User: The target is an LTXXQ motif family protein from Coprobacter, and the binder is a 92-residue minibinder.

Target sequence: MKTKIGMLLIAMCMSAMAFAQKPIEKTRVKKNFTPEQIAQKRTDIMKIRLQLDDEQTAKIYTWNLQQIKEQIAQKEKEKIERQKRMEQRKAQEAEFISILTPSQKAAYDQWKQEQKKEMRKKNLNKRLHPQKNLPQK

Starting binder, the first incumbent: SRMLYILNRIIERNPPAAEEEEEETEEDRELAQAMMQEILEVLQAAEANESVEDEEVEFQILDIIDEYSIQLSPNIVFRALEELFAYVAAQQ

Structure prediction before any mutation:
Amino acid sequence: MKTKIGMLLIAMCMSAMAFAQKPIEKTRVKKNFTPEQIAQKRTDIMKIRLQLDDEQTAKIYTWNLQQIKEQIAQKEKEKIERQKRMEQRKAQEAEFISILTPSQKAAYDQWKQEQKKEMRKKNLNKRLHPQKNLPQK
Amino acid sequence: SRMLYILNRIIERNPPAAEEEEEETEEDRELAQAMMQEILEVLQAAEANESVEDEEVEFQILDIIDEYSIQLSPNIVFRALEELFAYVAAQQ
Repeated sequence: MKTKIGMLLIAMCMSAMAFAQKPIEKTRVKKNFTPEQIAQKRTDIMKIRLQLDDEQTAKIYTWNLQQIKEQIAQKEKEKIERQKRMEQRKAQEAEFISILTPSQKAAYDQWKQEQKKEMRKKNLNKRLHPQKNLPQK
Repeated sequence: SRMLYILNRIIERNPPAAEEEEEETEEDRELAQAMMQEILEVLQAAEANESVEDEEVEFQILDIIDEYSIQLSPNIVFRALEELFAYVAAQQ
């Protein structure tokens, strides 16, 4: 039942709030681990789970490190592309707005806000009421 | 709400993996908590400033997730995002 899953998630969030109440050791976990550190951690897990010998462990470490570096490079590329797309859209909108009188700009801003609110409502209605959005046939 | 809309968009872009779930370590839990806190701060800042476009807020959040995704599996990221959604929904 979806309600039970929601209640479980709420309980987990309350547990997260309790976690926030506990003193967190500032030096226990670093969120900026190096690719080498992450590769080592993954390799250590695989060594135990697959009972790797030393030669296999070294080869798998090198493979994990390469995969992590490729993942990082791909994420950086996607970040750059997202920023470029957003900057292009902003520049295009600025050009469009420059054609407008001040009163037309105000009307455009209002219309844009109405469209954003409608989009948010539509998206959330789909999320919160999935039965309504199921295909009838 | 704007926060729930943005968060739902983020969840849609970060689905769970089909693979077997891996055990969540204490370190994984701490990283997931830190990720959720960073995302919540971005959402709260955006709530105070409607002039920042939803897409800009989404991209800030995706950048956060990208950093944590190097260490956290897709299933842990997905569960953390669902937890955050439920937390924000309960605040509404």

The outcomes discussed here come from computed interface scores, not measured affinities, and the structures are computed models too.

The first mutant carries two substitutions, M to R at position 36 in helix 2 and L to Q at position 62 in helix 3. Does it bind the target less or more avidly than the incumbent?

Advisor: More avidly, by prediction, so both substitutions are carried forward. M36 has no lasting contact with the target, and neither does R36. L62 lies against the target's R82, and Q62 stays there. A likely reason is that a polar side chain suits a charged arginine better than a greasy one does. The two changes came together, though, so neither can be credited alone. The gain also comes despite a loss: the binder's D63 no longer forms a salt bridge with R82.

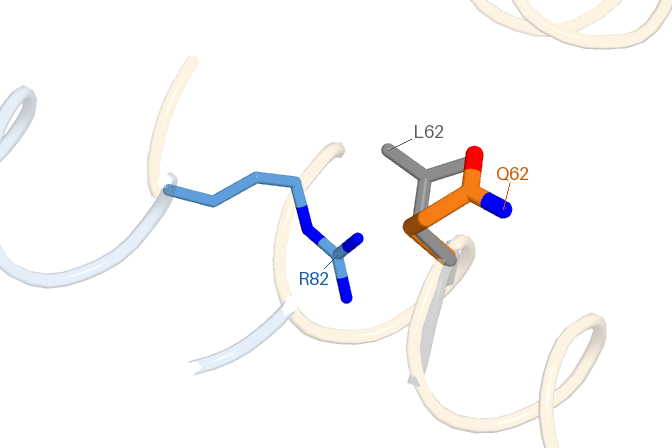
L62Q beside the target's R82, with the old side chain in gray, the new one in orange and the target in blue. Only one of the repeated predictions is pictured each time, with dashes for its possible hydrogen bonds; the text counts only contacts that most of the models share.

User: Onto that new incumbent go four substitutions: Y to D at position 5 and I to Y at position 11, both in helix 1, and E to D at position 30 and E to W at position 38, both in helix 2. Is this mutant better, worse or a tie?

Advisor: Worse, as predicted, and the incumbent stays. Y5 covers the target's R120 and N123, whereas D5 keeps only N123, with a hydrogen bond. Y11 picks up L128, and D30 does little more than graze V29. At position 38, the glutamate's salt bridge to the target's K31 disappears, probably because tryptophan has no charge to offer a lysine. The binder also settles differently, and L4 and N8 lose contacts in helix 1. With so much moving at once, no single substitution can be blamed.

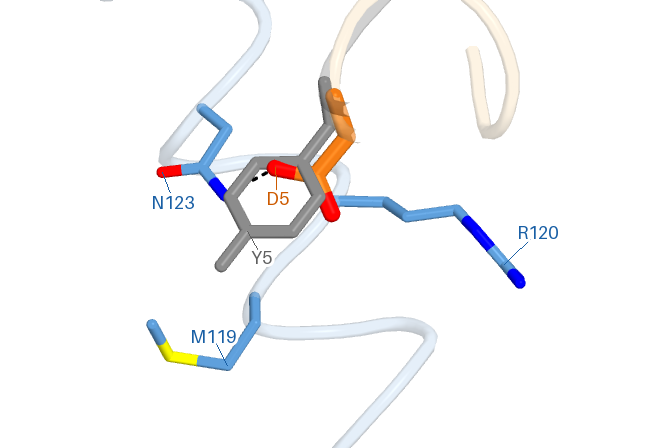
Y5D in helix 1, with the target's M119, R120 and N123.

User: Next come R to V at position 2 and I to M at position 10 in helix 1, A to D at position 34 in helix 2, and D to N at position 63 in helix 3. In brief, what do they do to binding?

Advisor: They improve it, according to the prediction, and all four are kept. R2 sits against the target's R120, positive beside positive. V2 still rests on R120 without that charge, so relief from repulsion is a plausible part of the gain. At position 63, D has a salt bridge to the target's K79; N gives that up, stays against K79 and hydrogen-bonds to R82 instead. Positions 10 and 34 show no steady contact before or after. The model doesn't separate the four contributions.

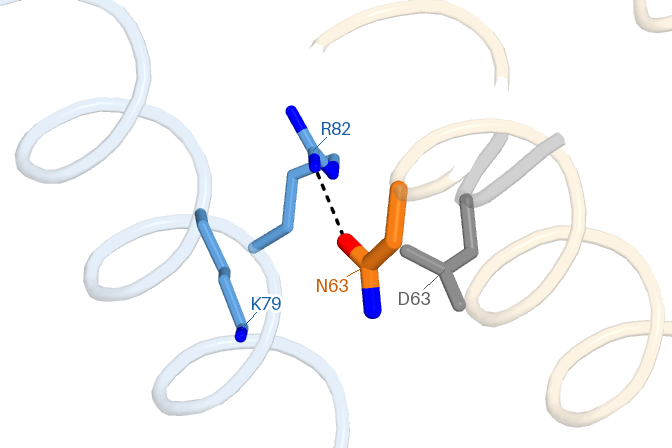
D63N in helix 3, with the target's K79 and R82.

User: Now A to P at position 17, in a loop, and A to M at position 32, in helix 2. Is this pair deleterious to binding?

Advisor: No, it is predicted to be neutral, about level with the incumbent, which stays. Neither position has a steady target contact with the old residue or the new one, which fits the lack of effect. The one visible difference is elsewhere: the binder's F85, in helix 4, also reaches the target's L128. That extra contact brings no clear predicted benefit.

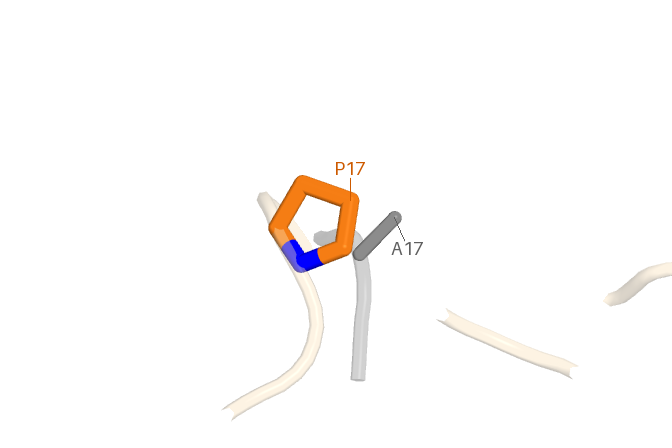
A17P in its loop, where no target residue is close enough to be drawn.

User: Try E to V at position 27, Q to I at position 33 and R to H at position 36, all in helix 2, plus Q to R at position 62 in helix 3. Does that make the binder less effective?

Advisor: Yes, less effective by prediction, so the incumbent is unchanged. E27 forms a salt bridge with the target's K41; V27 can't, and leans on F33 instead. Q33 loses its contact with A18 when it becomes isoleucine, while position 36 touches nothing either way. R62 remains against the target's R82, but now as a like charge. Lost attraction at 27 and new repulsion at 62 would both push the same way, and the mutant can't say which matters more.

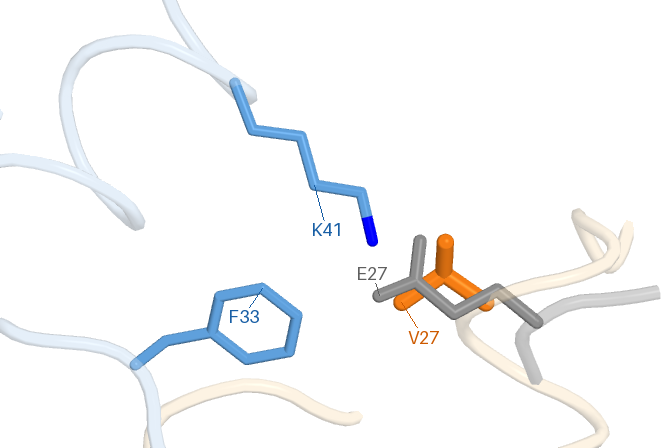
E27V in helix 2, with the target's F33 and K41.

User: The next mutant has I to R at position 11 in helix 1 and E to D at position 38 in helix 2. How does it change affinity?

Advisor: It probably leaves affinity about unchanged, so the incumbent stays. E38 pairs with the target's K31. D38 swaps that partner for R28 and K30, in the same positively charged loop. Keeping an acid there may be why little is lost. Meanwhile I11, which only grazes the target's R127, becomes an arginine pressed against it, like charge to like. Q37 and E41 both gain contact with R28 as the binder shifts, yet the predicted total barely moves.

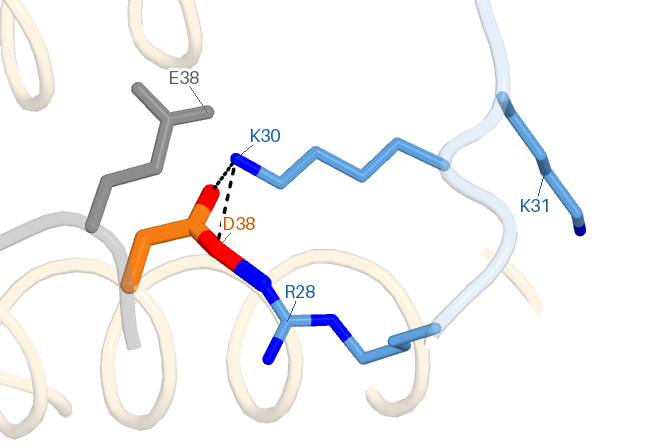
E38D in helix 2, with the target's R28, K30 and K31.

User: Consider V to R at position 2 and N to D at position 8 in helix 1, E to V at position 20 in a loop, and Q to N at position 91 in helix 4. Does this mutant bind less or more avidly than the incumbent?

Advisor: Less avidly, the model predicts, and it is set aside. R2 restores the positive charge beside the target's R120, which probably costs something. N8 hydrogen-bonds to both N123 and R127 of the target; D8 trades these for a salt bridge with R127 alone. Positions 20 and 91 have no steady contact in either version. Y5 gains M119, which evidently isn't enough to compensate.

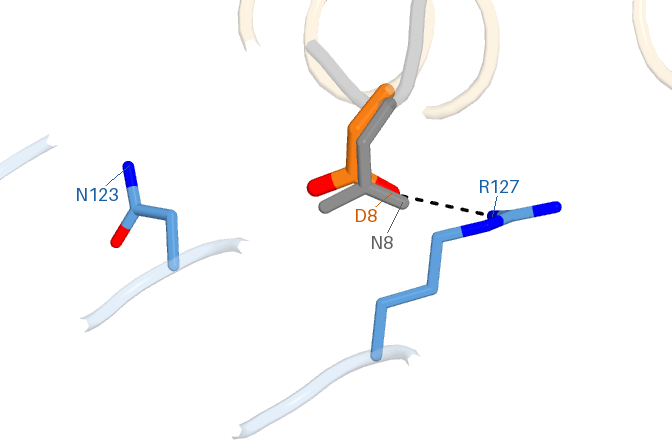
N8D in helix 1, with the target's N123 and R127.

User: Here N to D at position 8 returns, with E to Y at position 38 in helix 2, S to D at position 69 in helix 3 and F to L at position 85 in helix 4. Better, worse or a tie?

Advisor: Worse, and by a large predicted margin; the incumbent stands. D8 again keeps R127 but loses N123. Y38 lies against the target's R28, without the salt bridge E38 makes to K31, and an uncharged side chain is probably a poorer match for that basic loop. D69 actually gains a salt bridge with K75, and L85 still touches R127. The binder shifts and L4 loses L124. These contacts show losses and gains, but not why the drop is so large.

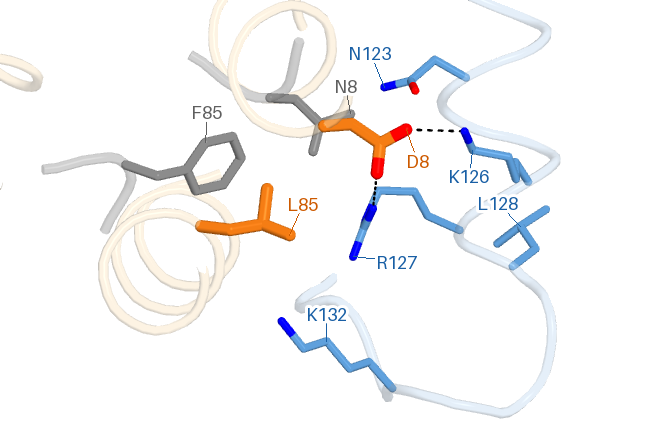
N8D and F85L, with the target's N123, K126, R127, L128 and K132.

User: Now E to R at position 55 and E to K at position 56, neighbors in helix 3, with E to D at position 83 and A to V at position 86 in helix 4. Briefly, what happens to binding?

Advisor: It is badly impaired, by prediction, and nothing is carried forward. E55 forms a salt bridge with the target's R89, and E56 forms one with K90. R55 instead faces R89 as a like charge, and K56 loses K90 and only brushes M86. Turning two attractive acids into bases against a basic surface is the likeliest reason. Positions 83 and 86 have no steady target contact before or after.

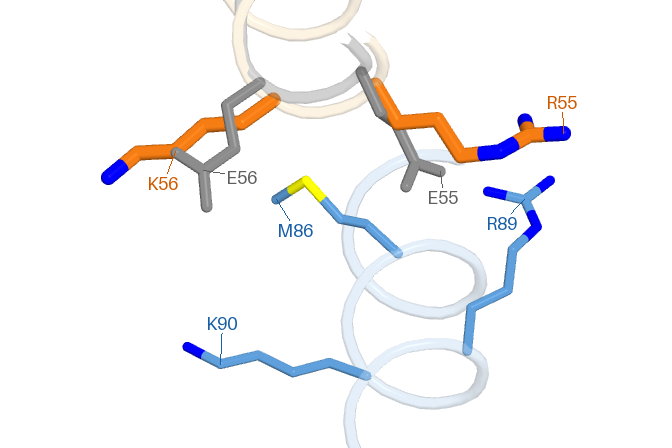
E55R and E56K in helix 3, with the target's M86, R89 and K90.

User: What about two aromatic replacements, Q to Y at position 71 in helix 3 and F to W at position 85 in helix 4? Are they deleterious?

Advisor: Yes, strongly so in the prediction, and the incumbent holds. Q71 sits against the target's F33 and I38 and hydrogen-bonds to K41. Y71 keeps the two hydrophobic neighbors but hydrogen-bonds to the backbone of F33 instead of to K41. W85 stays on R127, as F85 does. The binder shifts, and F59 loses K79. Tyrosine's bulk may fit poorly at 71, but the contacts don't account for so large a fall.

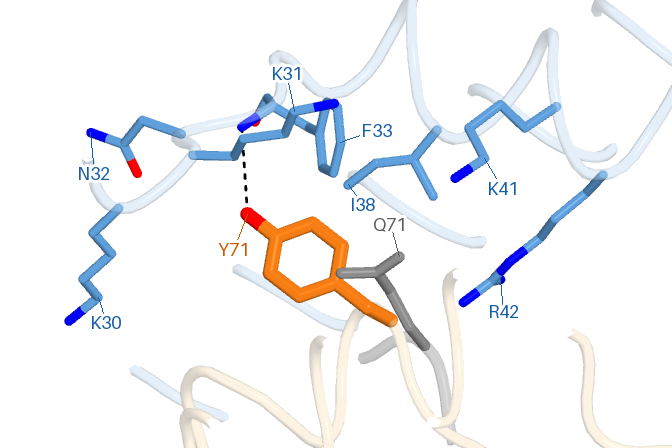
Q71Y in helix 3, with the target's K30, K31, N32, F33, I38, K41 and R42.

User: The next set is E to D at position 53 in a loop, F to S at position 59 and Q to L at position 62 in helix 3, and F to L at position 85 in helix 4. Does it make the binder less effective?

Advisor: Yes, far less effective by prediction. F59 spreads over four target residues, K79, R82, Q83 and M86, while S59 just brushes R82. Serine is too small to cover that area, which probably matters here. D53 exchanges a salt bridge with K116 for one with R89. L62 still lies on R82, and L85 has only a faint contact with R127. Four substitutions changed together, so F59 is a strong suspect and no more.

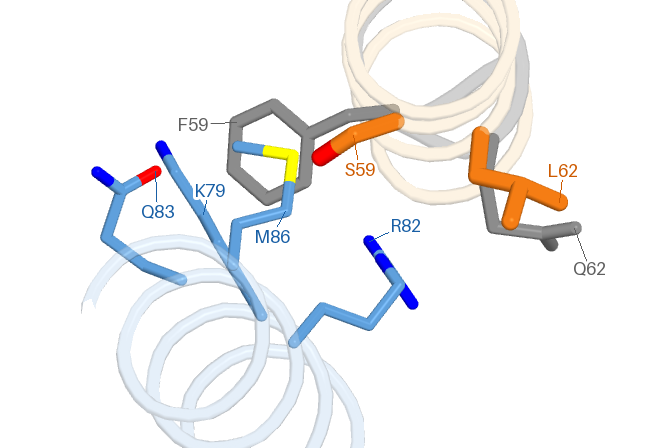
F59S and Q62L in helix 3, with the target's K79, R82, Q83 and M86.

User: Take Y to N at position 5 in helix 1 and Q to W at position 62 in helix 3. How does that pair change affinity?

Advisor: It probably lowers it a great deal, so the incumbent remains. Y5 lies over the target's R120 and N123; N5 has no steady contact at all, perhaps because it is smaller and lacks the aromatic ring. W62 still rests on R82. The binder moves, and its first helix loses more: V2 leaves R120, L4 leaves L124, and N8 drops its hydrogen bond to N123. Whether the change at 5 or at 62 sets this off is unresolved.

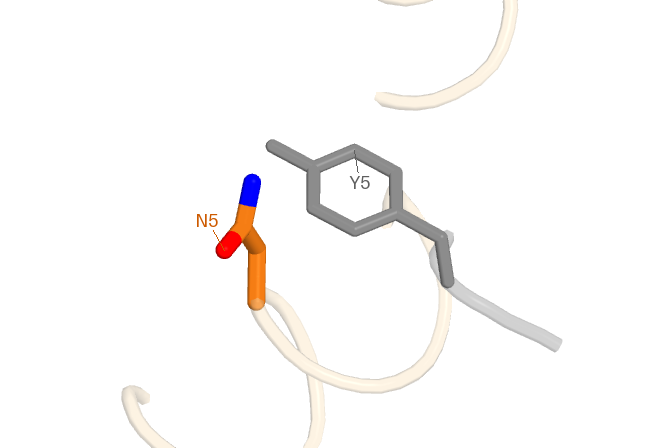
Y5N, with the old binder laid onto the new pose and no target residue close enough to be drawn.

User: Now I to E at position 11 in helix 1, R to G at position 29 and Q to F at position 37 in helix 2, and F to L at position 85 in helix 4. Less or more avid than the incumbent?

Advisor: Much less avid, the model predicts. Some local contacts look favorable: E11 gains a salt bridge with the target's R127, and F37 touches A20 as well as the F19 that Q37 already meets. L85, however, barely reaches R127, and position 29 has no steady contact either way. The binder also shifts, losing N8's packing against R127 and the salt bridges from E53 to K116 and from E82 to R127. Those losses may outweigh the gains, but their cause isn't isolated.

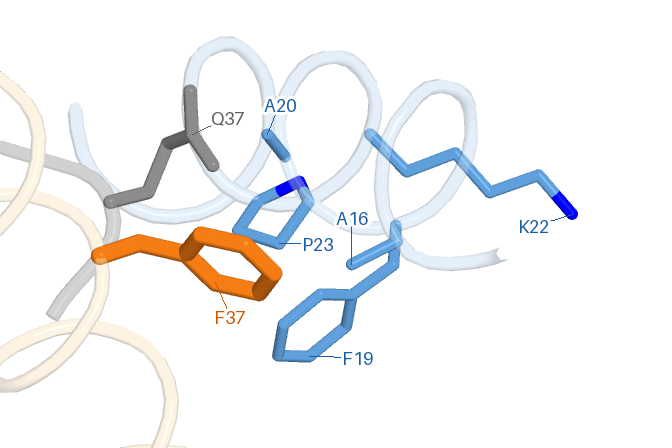
Q37F in helix 2, with the target's A16, F19, A20, K22 and P23.

User: The next mutant has D to Q at position 54, at the start of helix 3, and F to M at position 85 in helix 4. Better, worse or a tie?

Advisor: Worse, by prediction, so the incumbent stays. D54 makes a salt bridge with the target's R120, and Q54 has no steady contact. Glutamine carries no charge, so the lost attraction is a reasonable explanation. M85 remains against R127, but a cost there can't be ruled out, and the binder's placement shifts as well.

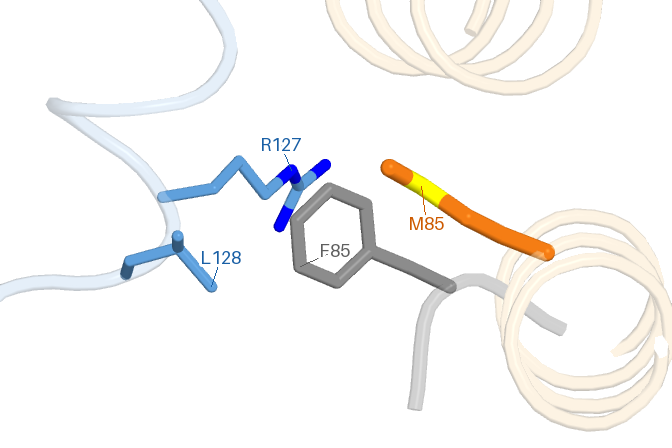
F85M in helix 4, with the target's R127 and L128.

User: N to D at position 8 in helix 1 appears once more, this time only with E to D at position 83 in helix 4. Briefly, and binding?

Advisor: Predicted to be impaired, and the pair is not kept. D8 has a salt bridge with the target's R127 but loses the hydrogen bond that N8 makes to N123. Position 83 shows no steady contact as E or as D, so suspicion falls mainly on position 8, without full proof. It seems that an added negative charge doesn't make up for what the neutral amide does there.

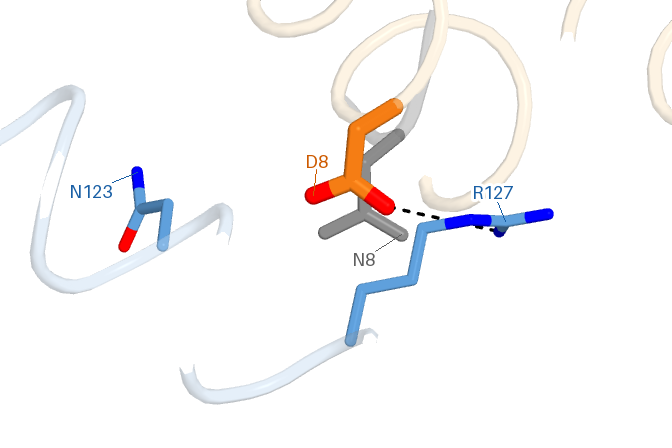
N8D in helix 1, with the target's N123 and R127.

User: And E to Q at position 12 in helix 1, with A to M at position 32 in helix 2? Is that deleterious?

Advisor: No, it is predicted to be neutral, and the incumbent is unchanged. E12 and Q12 both only skim the target's N123, and position 32 has no steady contact in either form. Little contact to lose probably means little effect. L31 and F85 gain contacts with K31 and L128 as the binder shifts, without a clear predicted gain.

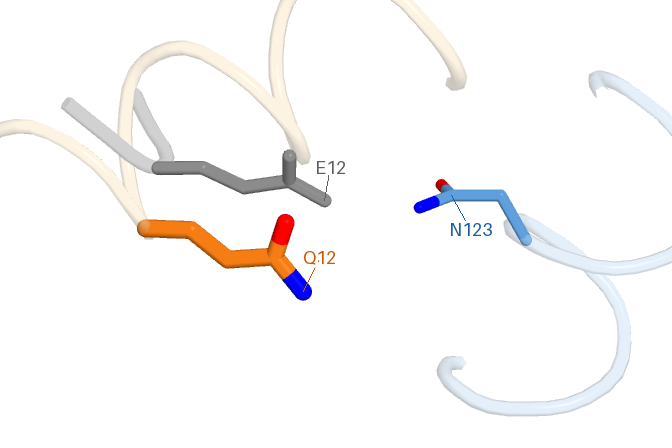
E12Q in helix 1, with the target's N123.

User: Which design ends up as the best, then?

Advisor: The one carrying R2V, I10M, A34D, M36R, L62Q and D63N, which is predicted to bind better than the starting design.

Best design: SVMLYILNRMIERNPPAAEEEEEETEEDRELAQDMRQEILEVLQAAEANESVEDEEVEFQIQNIIDEYSIQLSPNIVFRALEELFAYVAAQQ

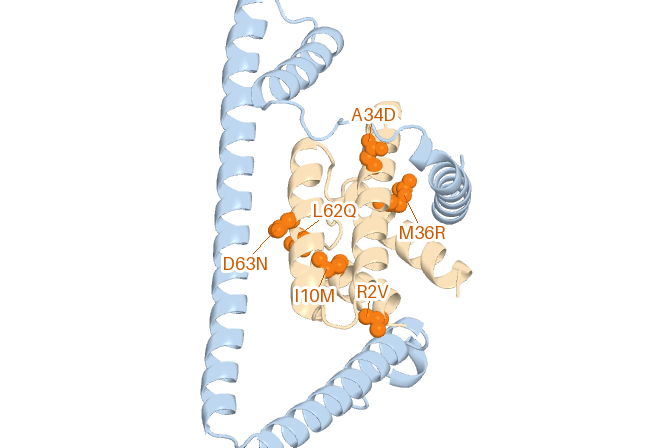
The whole final complex, with the target in pale blue, the binder in pale orange and the side chains that differ from the start as orange spheres.

User: So what does this target want from a binder?

Advisor: Above all, the predictions favor acids facing its many lysines and arginines. In the best design, E27 meets K41, E38 meets K31, E53 meets K116, D54 meets R120, E55 meets R89, E56 meets K90, D66 meets K75 and R82, and E82 meets R127. Swapping acids for bases at 55 and 56 coincides with a large predicted loss. At 38, aspartate is tolerated, while the mutants with tryptophan or tyrosine do worse.

More negative charge isn't always better, however. Position 8 favors asparagine, which reaches both N123 and R127; all three mutants with aspartate there fall behind. Position 62, against R82, favors neutral, polar glutamine: the mutants that put arginine, leucine or tryptophan in its place all do worse, though always alongside other changes. At position 2, valine looks preferable to arginine, which sits too near R120.

Aromatic side chains also have their places. Y5 covers R120 and N123, and neither aspartate nor asparagine replaces it well. F59 spans K79 to M86, and serine there loses nearly all of that. F85 rests on R127, and every mutant replacing it does worse, but never with that change alone. Q71, between F33, I38 and K41, is best left as glutamine on present evidence.

What to avoid, then, is positive charge facing the basic surface, small residues where an aromatic spreads out, and the assumption that one new contact will pay for several lost ones. Positions 17 and 32, which don't touch the target, accept the tested changes with little predicted effect, so they offer freedom but no obvious route to tighter binding.